# Mutating a minibinder against a Bradyrhizobium cupin

Target, a cupin from Bradyrhizobium (possibly one domain of it): MQKVNRRSAVALGLAAASAAMVKPAAAQTTDYKDSTTPWPGVVVRAYGGETPSLIPGFKTVSMRDIIMQPGSKIPSHPMDNAMVCHITEGELQIDQDEKTFTAKKNFVWTCNKGTKEQPSNVSNAVAIMRITDLMA

Starting binder, 68 residues: GSEEEEGEESEEEEEERLEELAAFAKEFFREFAKRNGKDEAKAAKAFMLANGMTEKRFNRLMKRVAQQ

Predicted starting complex, target first:
């Protein structure tokens, strides 16, 4: 039988014998919402709203994915809060203040309030940047 | 000197940041309307989600946008 060479073994772990029970505690949220942007090829996927934070200095956090098609970009602008960013798929060119770097899959970086950033997908594949917002 | 070294934004830096963000928001709304039609509530939600912005900060930003 097998976990069917699947991407997520958690969903089918022990359930086969227990009459199709899905592992109910695998996640706290089951939904996300996609929102279009005026930037061609850019979609934002939000994972719920703001979440109360136990992290000193931050009252809430939130999480969103920026899904960027090849050739897309978001115009440079200053951030309104601190963020932890990382690439979960593909890669992006990041122009941050006066630096430019390529964020490849799994690369992690941060922004602070006031950091000016422009992400661009100069590759030929979809890129996904996951952002955890840290809000004071 | 006695200015804060880093962790904190001066009032002048905050004002400059908000001014730049207001310009970005105006462009966002202009372009959003072209692509999605005129719906201010929908555009506001899209902006807040796209930029990770709280409603409180969004409302503050919109006051500045209205002044321009």
């Amino acid at each position: 039988m097998q976990k069917v060479n699947r991407r997520s073994a958690v969903a089918l772990g022990l359930a086969a014998a227990s009459a199709a029970m899905v592992k109910p505690a695998a996640a706290q949220t089951t939904d996300y919402k996609d929102s279009t942007t005026p930037w061609p090829g850019v979609v934002v996927r939000a994972y719920g709203g703001e979440t109360p934070s136990l992290i000193p200095g931050f009252k809430t956090v939130s999480m969103r994915d920026i899904i960027m098609q090849p050739g897309s970009k978001i115009p440079s602008h200053p951030m309104d809060n601190a963020m932890v960013c990382h690439i979960t798929e593909g890669e992006l060119q990041i122009d941050q203040d006066e630096k430019t770097f390529t964020a490849k899959k799994n690369f992690v970086w941060t922004c602070n309030k006031g950091t000016k950033e422009q992400p661009s997908n100069v590759s030929n594949a979809v890129a996904i940047m996951r952002i955890t917002d840290l809000m004071a | 000197g006695s200015e804060e070294e880093e962790g904190e934004e001066s009032e002048e830096e905050e004002e400059e940041r908000l001014e730049e963000l207001a310009a970005f928001a105006k462009e966002f709304f202009r372009e959003f309307a072209k692509r999605n039609g005129k719906d201010e509530a929908k555009a506001a939600k899209a902006f807040m989600l796209a930029n990770g912005m709280t409603e409180k900060r969004f409302n503050r930003l919109m006051k500045r946008v209205a002044q321009q």

The site includes the target's Pro38 and Trp39 loop, a stretch from Pro75 to Asp80, and the basic residues Arg64, Lys113 and Lys116. The binder lays helix 1 across the target's rings, brings helix 2 to Arg64 and His77, and reaches Asp80 from helices 1 and 3. All structures and binding outcomes here come from computation, not measurement.

## Candidate 1: Asn51 to Met

Binder Asn51, in helix 2, hydrogen-bonds to target His77. With Met there, is the binder predicted to attach better?

Result: Yes, it attaches better in the model, and this becomes the running best. Met51 rests against target His77, and its backbone hydrogen-bonds to Arg64. The pose shifts, bringing binder Leu21 onto target Pro78 and binder Ala50 onto target Trp39. A moderately sized nonpolar side chain probably suits this spot better than an amide.

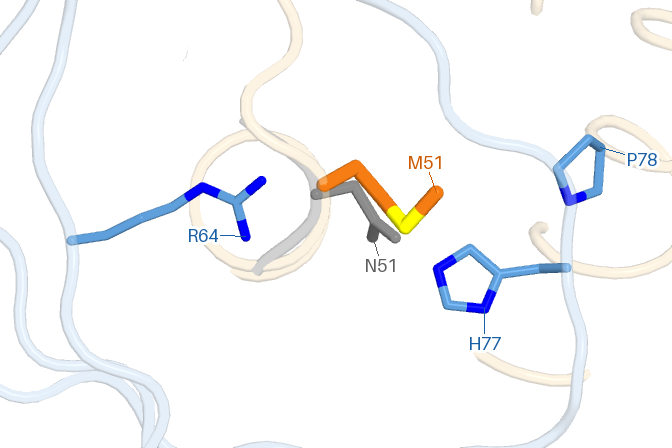
Asn51 to Met near target Arg64, His77 and Pro78, with the old side chain gray, the new one orange and target residues blue. Each close-up shows one of several predicted models, with close polar atoms joined by dashes; some don't hold up in repeat predictions, and the text doesn't count them.

## Candidate 2: Phe28 to Ile, Ala46 to Thr

Binder Phe28, in helix 1, lies against target Pro38 and Trp39. Binder Ala46, in helix 2, grazes target Ser35 and Thr36. Do Ile28 and Thr46 impair binding?

Result: Yes, predicted binding is severely impaired. Ile28 keeps target Trp39 but loses Pro38, as does binder Glu31, while Thr46 stays marginal. Uncovering the proline is a plausible cause, though neither mutation is tested alone.

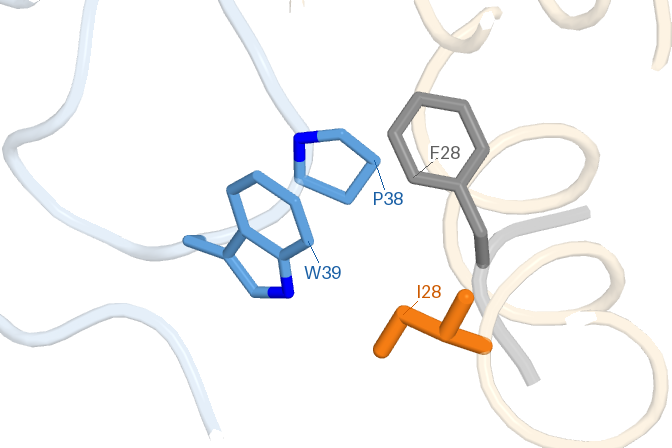
Phe28 to Ile beside target Pro38 and Trp39.

## Candidate 3: Asn36 to Gln, Met51 to Lys

Binder Asn36, in helix 1, only brushes target Thr36, while binder Met51 meets target His77 and Arg64. Does the pairing of Gln36 and Lys51 help, hurt or do neither?

Result: It hurts predicted binding greatly. Gln36 gains hydrogen bonds to target Thr36 and the Thr37 backbone, and Lys51 gains one to target His77. However, the lysine puts positive charge near target Arg64, which may outweigh those bonds.

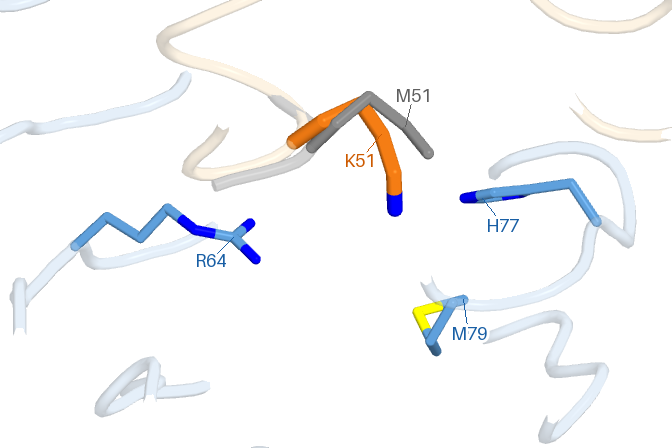
Met51 to Lys near target Arg64, His77 and Met79, with the old binder laid onto the new pose.

## Candidate 4: Glu16 to Asp

Binder Glu16, in helix 1, has no lasting contact with the target. Can the Asp variant out-bind the running best?

Result: No, the prediction is a tie, and Glu16 stays. Asp16 also finds no steady partner, although binder Glu20 settles against target Lys116. Shortening an unengaged side chain while keeping its charge apparently matters little.

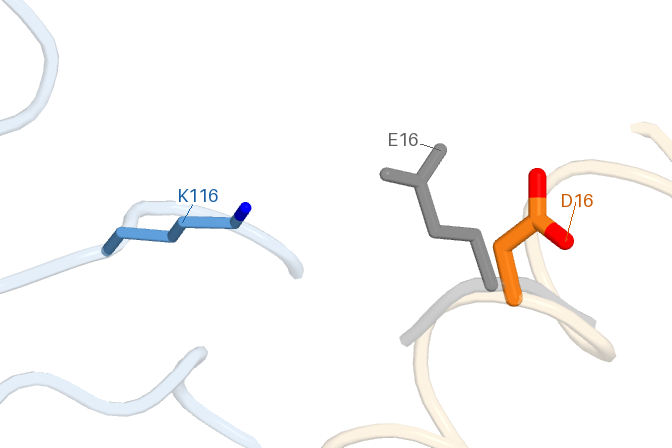
Glu16 to Asp, shown with target Lys116.

## Candidate 5: Leu21 to Trp, Phe24 to His

In helix 1, binder Leu21 touches target Pro78 and Asp80, and binder Phe24 sits among target Trp39, Pro75 and His77. How do Trp21 and His24 look for binding?

Result: Very poor; predicted binding deteriorates sharply. The binder cannot be placed reliably, so its new contacts are unknown. Tryptophan may be too bulky, histidine too polar, or both.

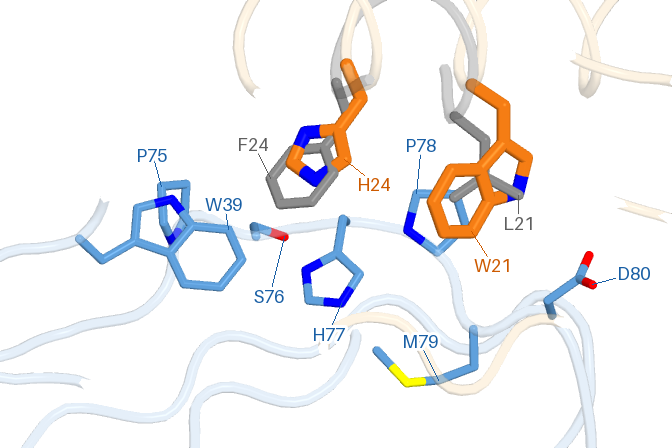
Leu21 to Trp and Phe24 to His, with target Trp39 and Pro75 through Asp80.

## Candidate 6: Glu31 to Gln, Met51 to Phe

Binder Glu31, in helix 1, leans on target Pro38, and binder Met51 engages target His77 and Arg64. Does the binder attach better with Gln31 and Phe51?

Result: No, it is predicted to attach less well. Gln31 keeps the proline contact. Phe51 touches target Trp39 and His77 but loses the backbone bond to Arg64, and binder Leu21 leaves target Pro78. The rigid ring may be displacing the binder, though Gln31 could contribute.

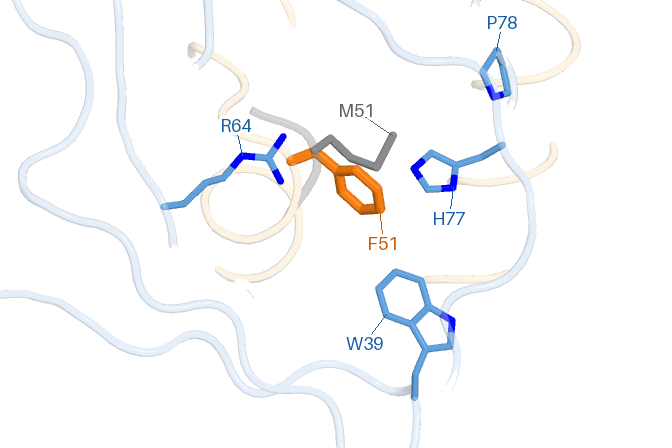
Met51 to Phe among target Trp39, Arg64, His77 and Pro78.

## Candidate 7: Glu16 to Tyr, Ala50 to Trp

Binder Glu16 has no steady partner. Binder Ala50, in helix 2, touches target Trp39 and bonds through its backbone to Arg64. Do Tyr16 and Trp50 impair binding?

Result: Yes, modelled binding is impaired. Tyr16 remains unengaged, while Trp50 spreads over target Thr37, Trp39, Val42, Val44, Ile66, Ile74 and His77. Meanwhile binder Arg17 loses target Pro78, and binder Phe24 loses target Pro75. The large indole may win its contacts at the expense of helix 1.

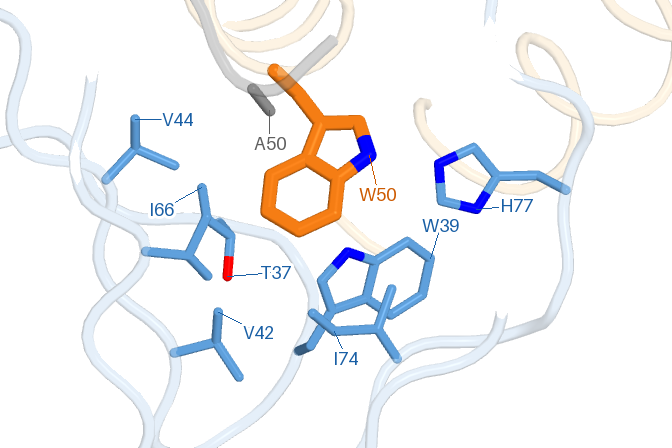
Ala50 to Trp among target residues including Trp39, Val44, Ile66 and His77.

## Candidate 8: Arg17 to Glu, Phe24 to Leu

Binder Arg17, in helix 1, forms a salt bridge with target Asp80 and touches Pro78 and the like-charged Lys113. Binder Phe24 contacts target Trp39, Pro75 and His77. Are Glu17 and Leu24 together helpful, harmful or neutral?

Result: Harmful to predicted binding. Glu17 pairs with target Lys113 instead of Asp80, and Leu24 no longer reaches target Trp39. Either loss could outweigh the relief of charge repulsion.

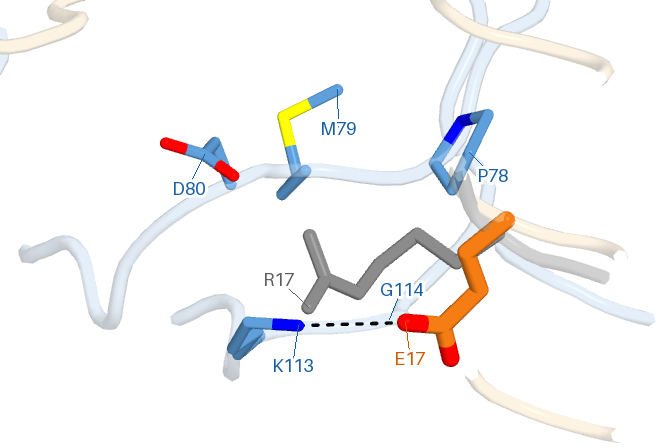
Arg17 to Glu near target Pro78, Asp80 and Lys113.

## Candidate 9: Thr54 to Tyr

Binder Thr54, in the loop after helix 2, touches target Glu50 and Met135. Can the Tyr variant out-bind the running best?

Result: No, it ties in the prediction and is not kept. Tyr54 retains target Glu50 and exchanges Met135 for Gly49. Binder Arg60 gains a salt bridge to target Asp80, while binder Ala50 leaves target Trp39. Gains and losses seem to cancel.

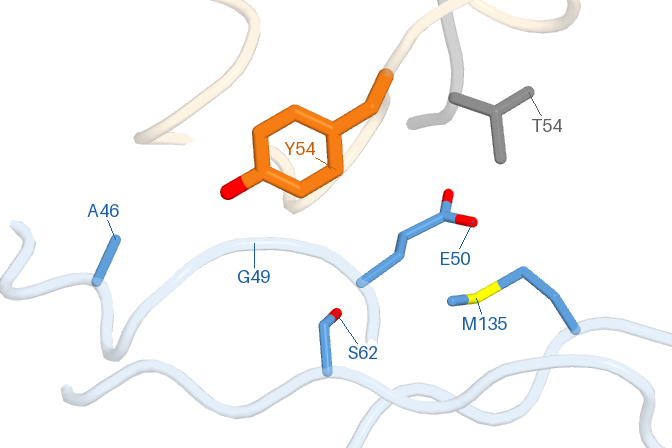
Thr54 to Tyr near target Gly49, Glu50 and Met135.

## Candidate 10: Phe32 to Leu, Met53 to Lys

Binder Phe32, in helix 1, contacts target Pro38, and binder Met53, in the loop, lies against target Asp80. What is the outlook with Leu32 and Lys53?

Result: Poor; computed binding deteriorates greatly. Leu32 touches target Thr37 and Pro38, and Lys53 forms a salt bridge with target Asp80, but binder Met51 comes off target His77. Binder arginines already serve that aspartate, so another positive charge may not repay the cost of shedding water. The two mutations' effects cannot be separated.

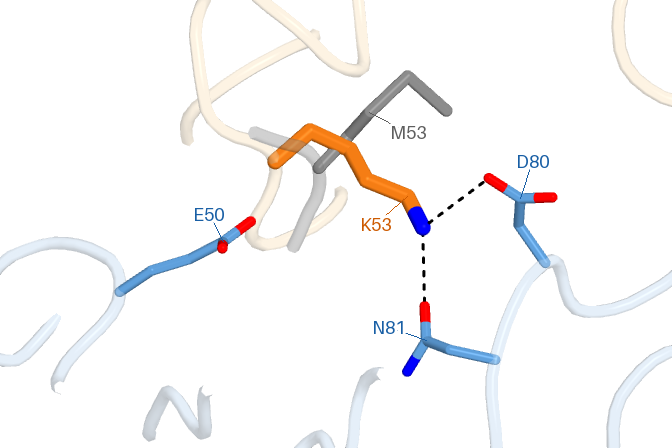
Met53 to Lys near target Glu50, Asp80 and Asn81, with the old binder laid onto the new pose.

## Candidate 11: Phe24 to Leu, Gly52 to Leu

Binder Phe24 nestles among target Trp39, Pro75 and His77. Binder Gly52, in the loop, skims target Arg64, Asn81, Asp133 and Met135. Does the binder attach better with Leu at both positions?

Result: No, it is expected to attach far less well, and no trustworthy pose emerges. Candidate 8 kept a pose with Leu24, so suspicion falls on Leu52, which may crowd the target or distort the loop.

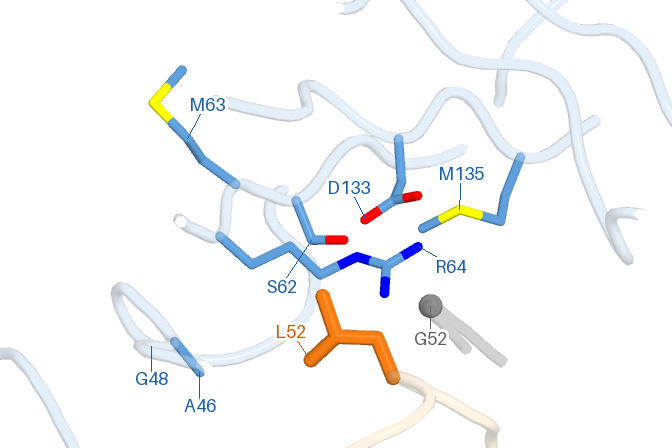
Gly52 to Leu near target Arg64, Asp133 and Met135.

## Candidate 12: Met51 to Val

Binder Met51 has its side chain on target His77 and its backbone bonded to Arg64. Does Val impair binding?

Result: No, predicted binding is left about intact, and Met51 stays. Val51 keeps the backbone bond but loses target His77. That side-chain contact therefore seems dispensable when the residue is nonpolar and fits.

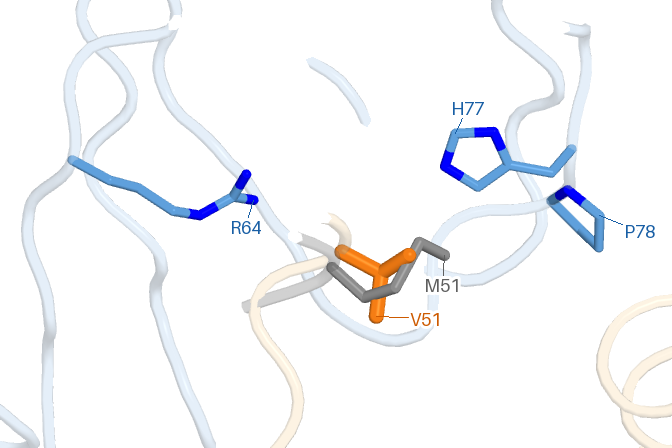
Met51 to Val beside target Arg64, His77 and Pro78.

## Candidate 13: Phe32 to Tyr, Met51 to Phe

Binder Phe32 rests on target Pro38, and binder Met51 meets target His77 and Arg64. How does Tyr32 with Phe51 rate: helpful, harmful or neutral?

Result: It hurts predicted binding. Tyr32 only grazes target Thr36 and Pro38. Phe51 reaches target Trp39 and gives up the bond to Arg64, as in candidate 6. The repeated pattern points toward the shared phenylalanine.

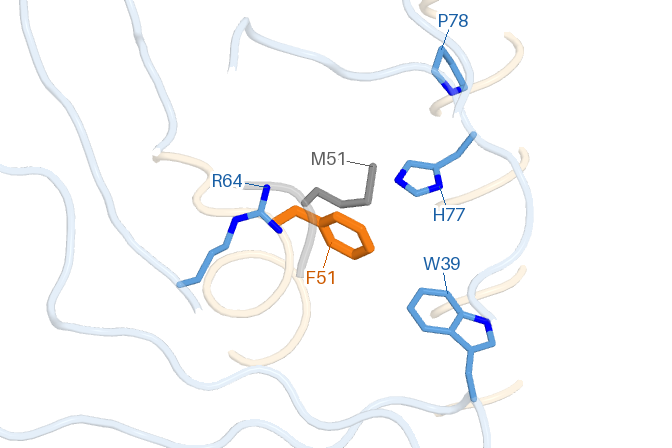
Met51 to Phe with target Trp39, Arg64, His77 and Pro78.

## Candidate 14: Phe32 to Tyr, Ala50 to Leu

Binder Phe32 touches target Pro38, while binder Ala50 touches target Trp39 and bonds to Arg64. Can the variant with Tyr32 and Leu50 out-bind the running best?

Result: Yes, it is predicted to, and both mutations join Met51 in the running best. Tyr32 holds target Pro38. Leu50 moves from target Trp39 to Val44 and keeps its backbone bond, while binder Glu27 and Glu31 take up contact with that tryptophan. Leucine plausibly reaches the nonpolar strand surface without an indole's bulk, but the credit belongs to the pair.

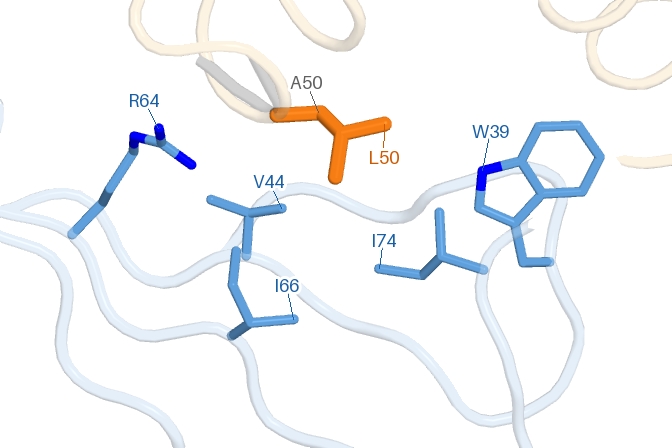
Ala50 to Leu among target Trp39, Val44, Arg64, Ile66 and Ile74.

## Candidate 15: Met51 to Phe

In the new running best, binder Met51 still contacts target His77 and Arg64. How does Phe alone look for binding?

Result: Very poor; predicted binding falls steeply. Phe51 keeps both contacts, and the only loss is between binder Glu27 and target Trp39. The contacts do not explain so large a drop, but here the phenylalanine alone is responsible.

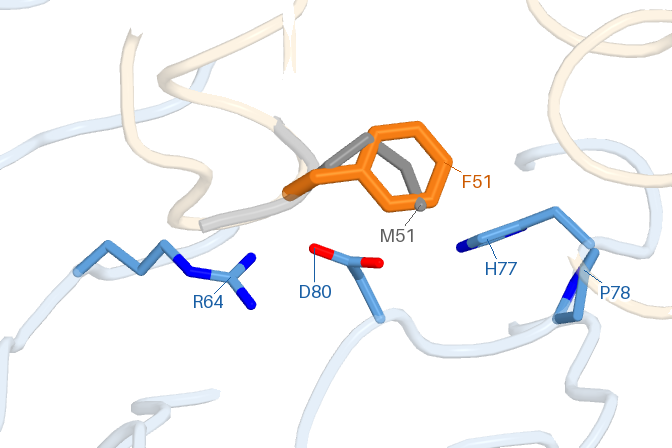
Met51 to Phe near target Arg64, His77, Pro78 and Asp80.

## Candidate 16: Arg17 to Gln, Arg57 to Glu

Binder Arg17 and Arg57, the latter in helix 3, both form salt bridges with target Asp80 close to Lys113. Arg17 also touches target Pro78, Lys113 and Gly114. Does the binder attach better with Gln17 and Glu57?

Result: No, it attaches less well in the model. Gln17 retains only target Gly114. Glu57 pairs with target Lys113 but sits near the like-charged Asp80. As in candidate 8, satisfying the aspartate appears more valuable than satisfying the lysine.

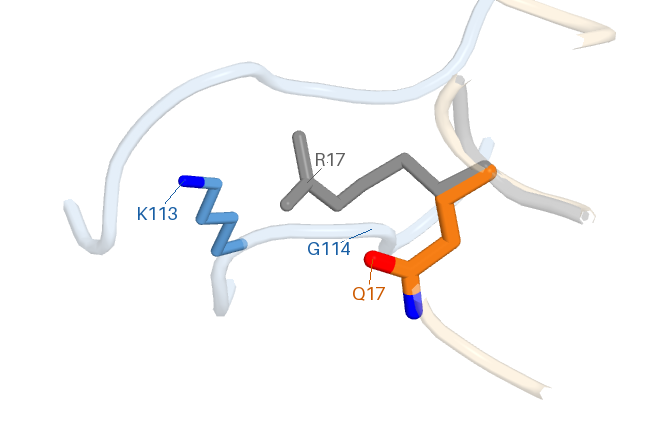
Arg17 to Gln near target Lys113 and Gly114, with the old binder laid onto the new pose.

## The design with Phe32 to Tyr, Ala50 to Leu and Asn51 to Met

Candidate 14 is the overall best. It has a confidently modelled interface and is predicted to bind far better than the start.

Final sequence: GSEEEEGEESEEEEEERLEELAAFAKEFFREYAKRNGKDEAKAAKAFMLLMGMTEKRFNRLMKRVAQQ

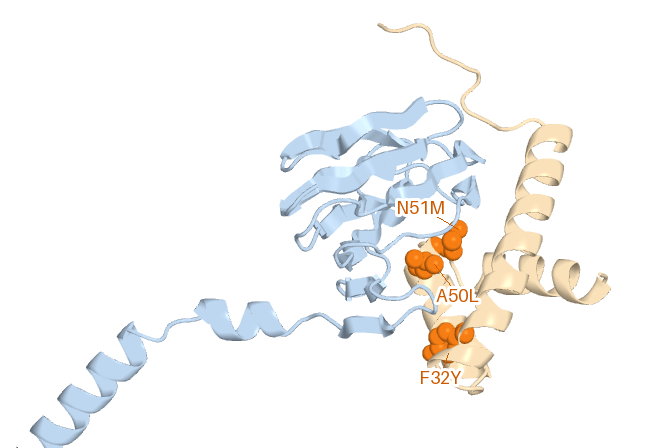
The whole final complex, with the target pale blue, the binder pale orange and side chains that differ from the start as orange spheres.

## What this target wants

The predictions favor a nonpolar face on binder helix 1, with Leu21, Phe24 and Phe28 covering target Pro38, Trp39, Pro75, His77 and Pro78, and an aromatic residue at binder position 32. They also favor binder Arg17 and Arg57 around target Asp80, with uncharged Met53 alongside. These preferences are inferred from paired mutations.

In binder helix 2, they favor moderately sized nonpolar residues whose backbones bond to target Arg64: Leu at 50, tested together with Tyr32, and Met or Val at 51. Binder positions 16 and 54 look more tolerant.

The clearest thing to avoid in the binder is Phe at 51. Designs carrying Trp at 50, Lys at 51 or 53, or Leu in place of Gly52 are also predicted to bind less well. Added contacts do not by themselves improve a prediction, particularly when existing ones are lost along the way.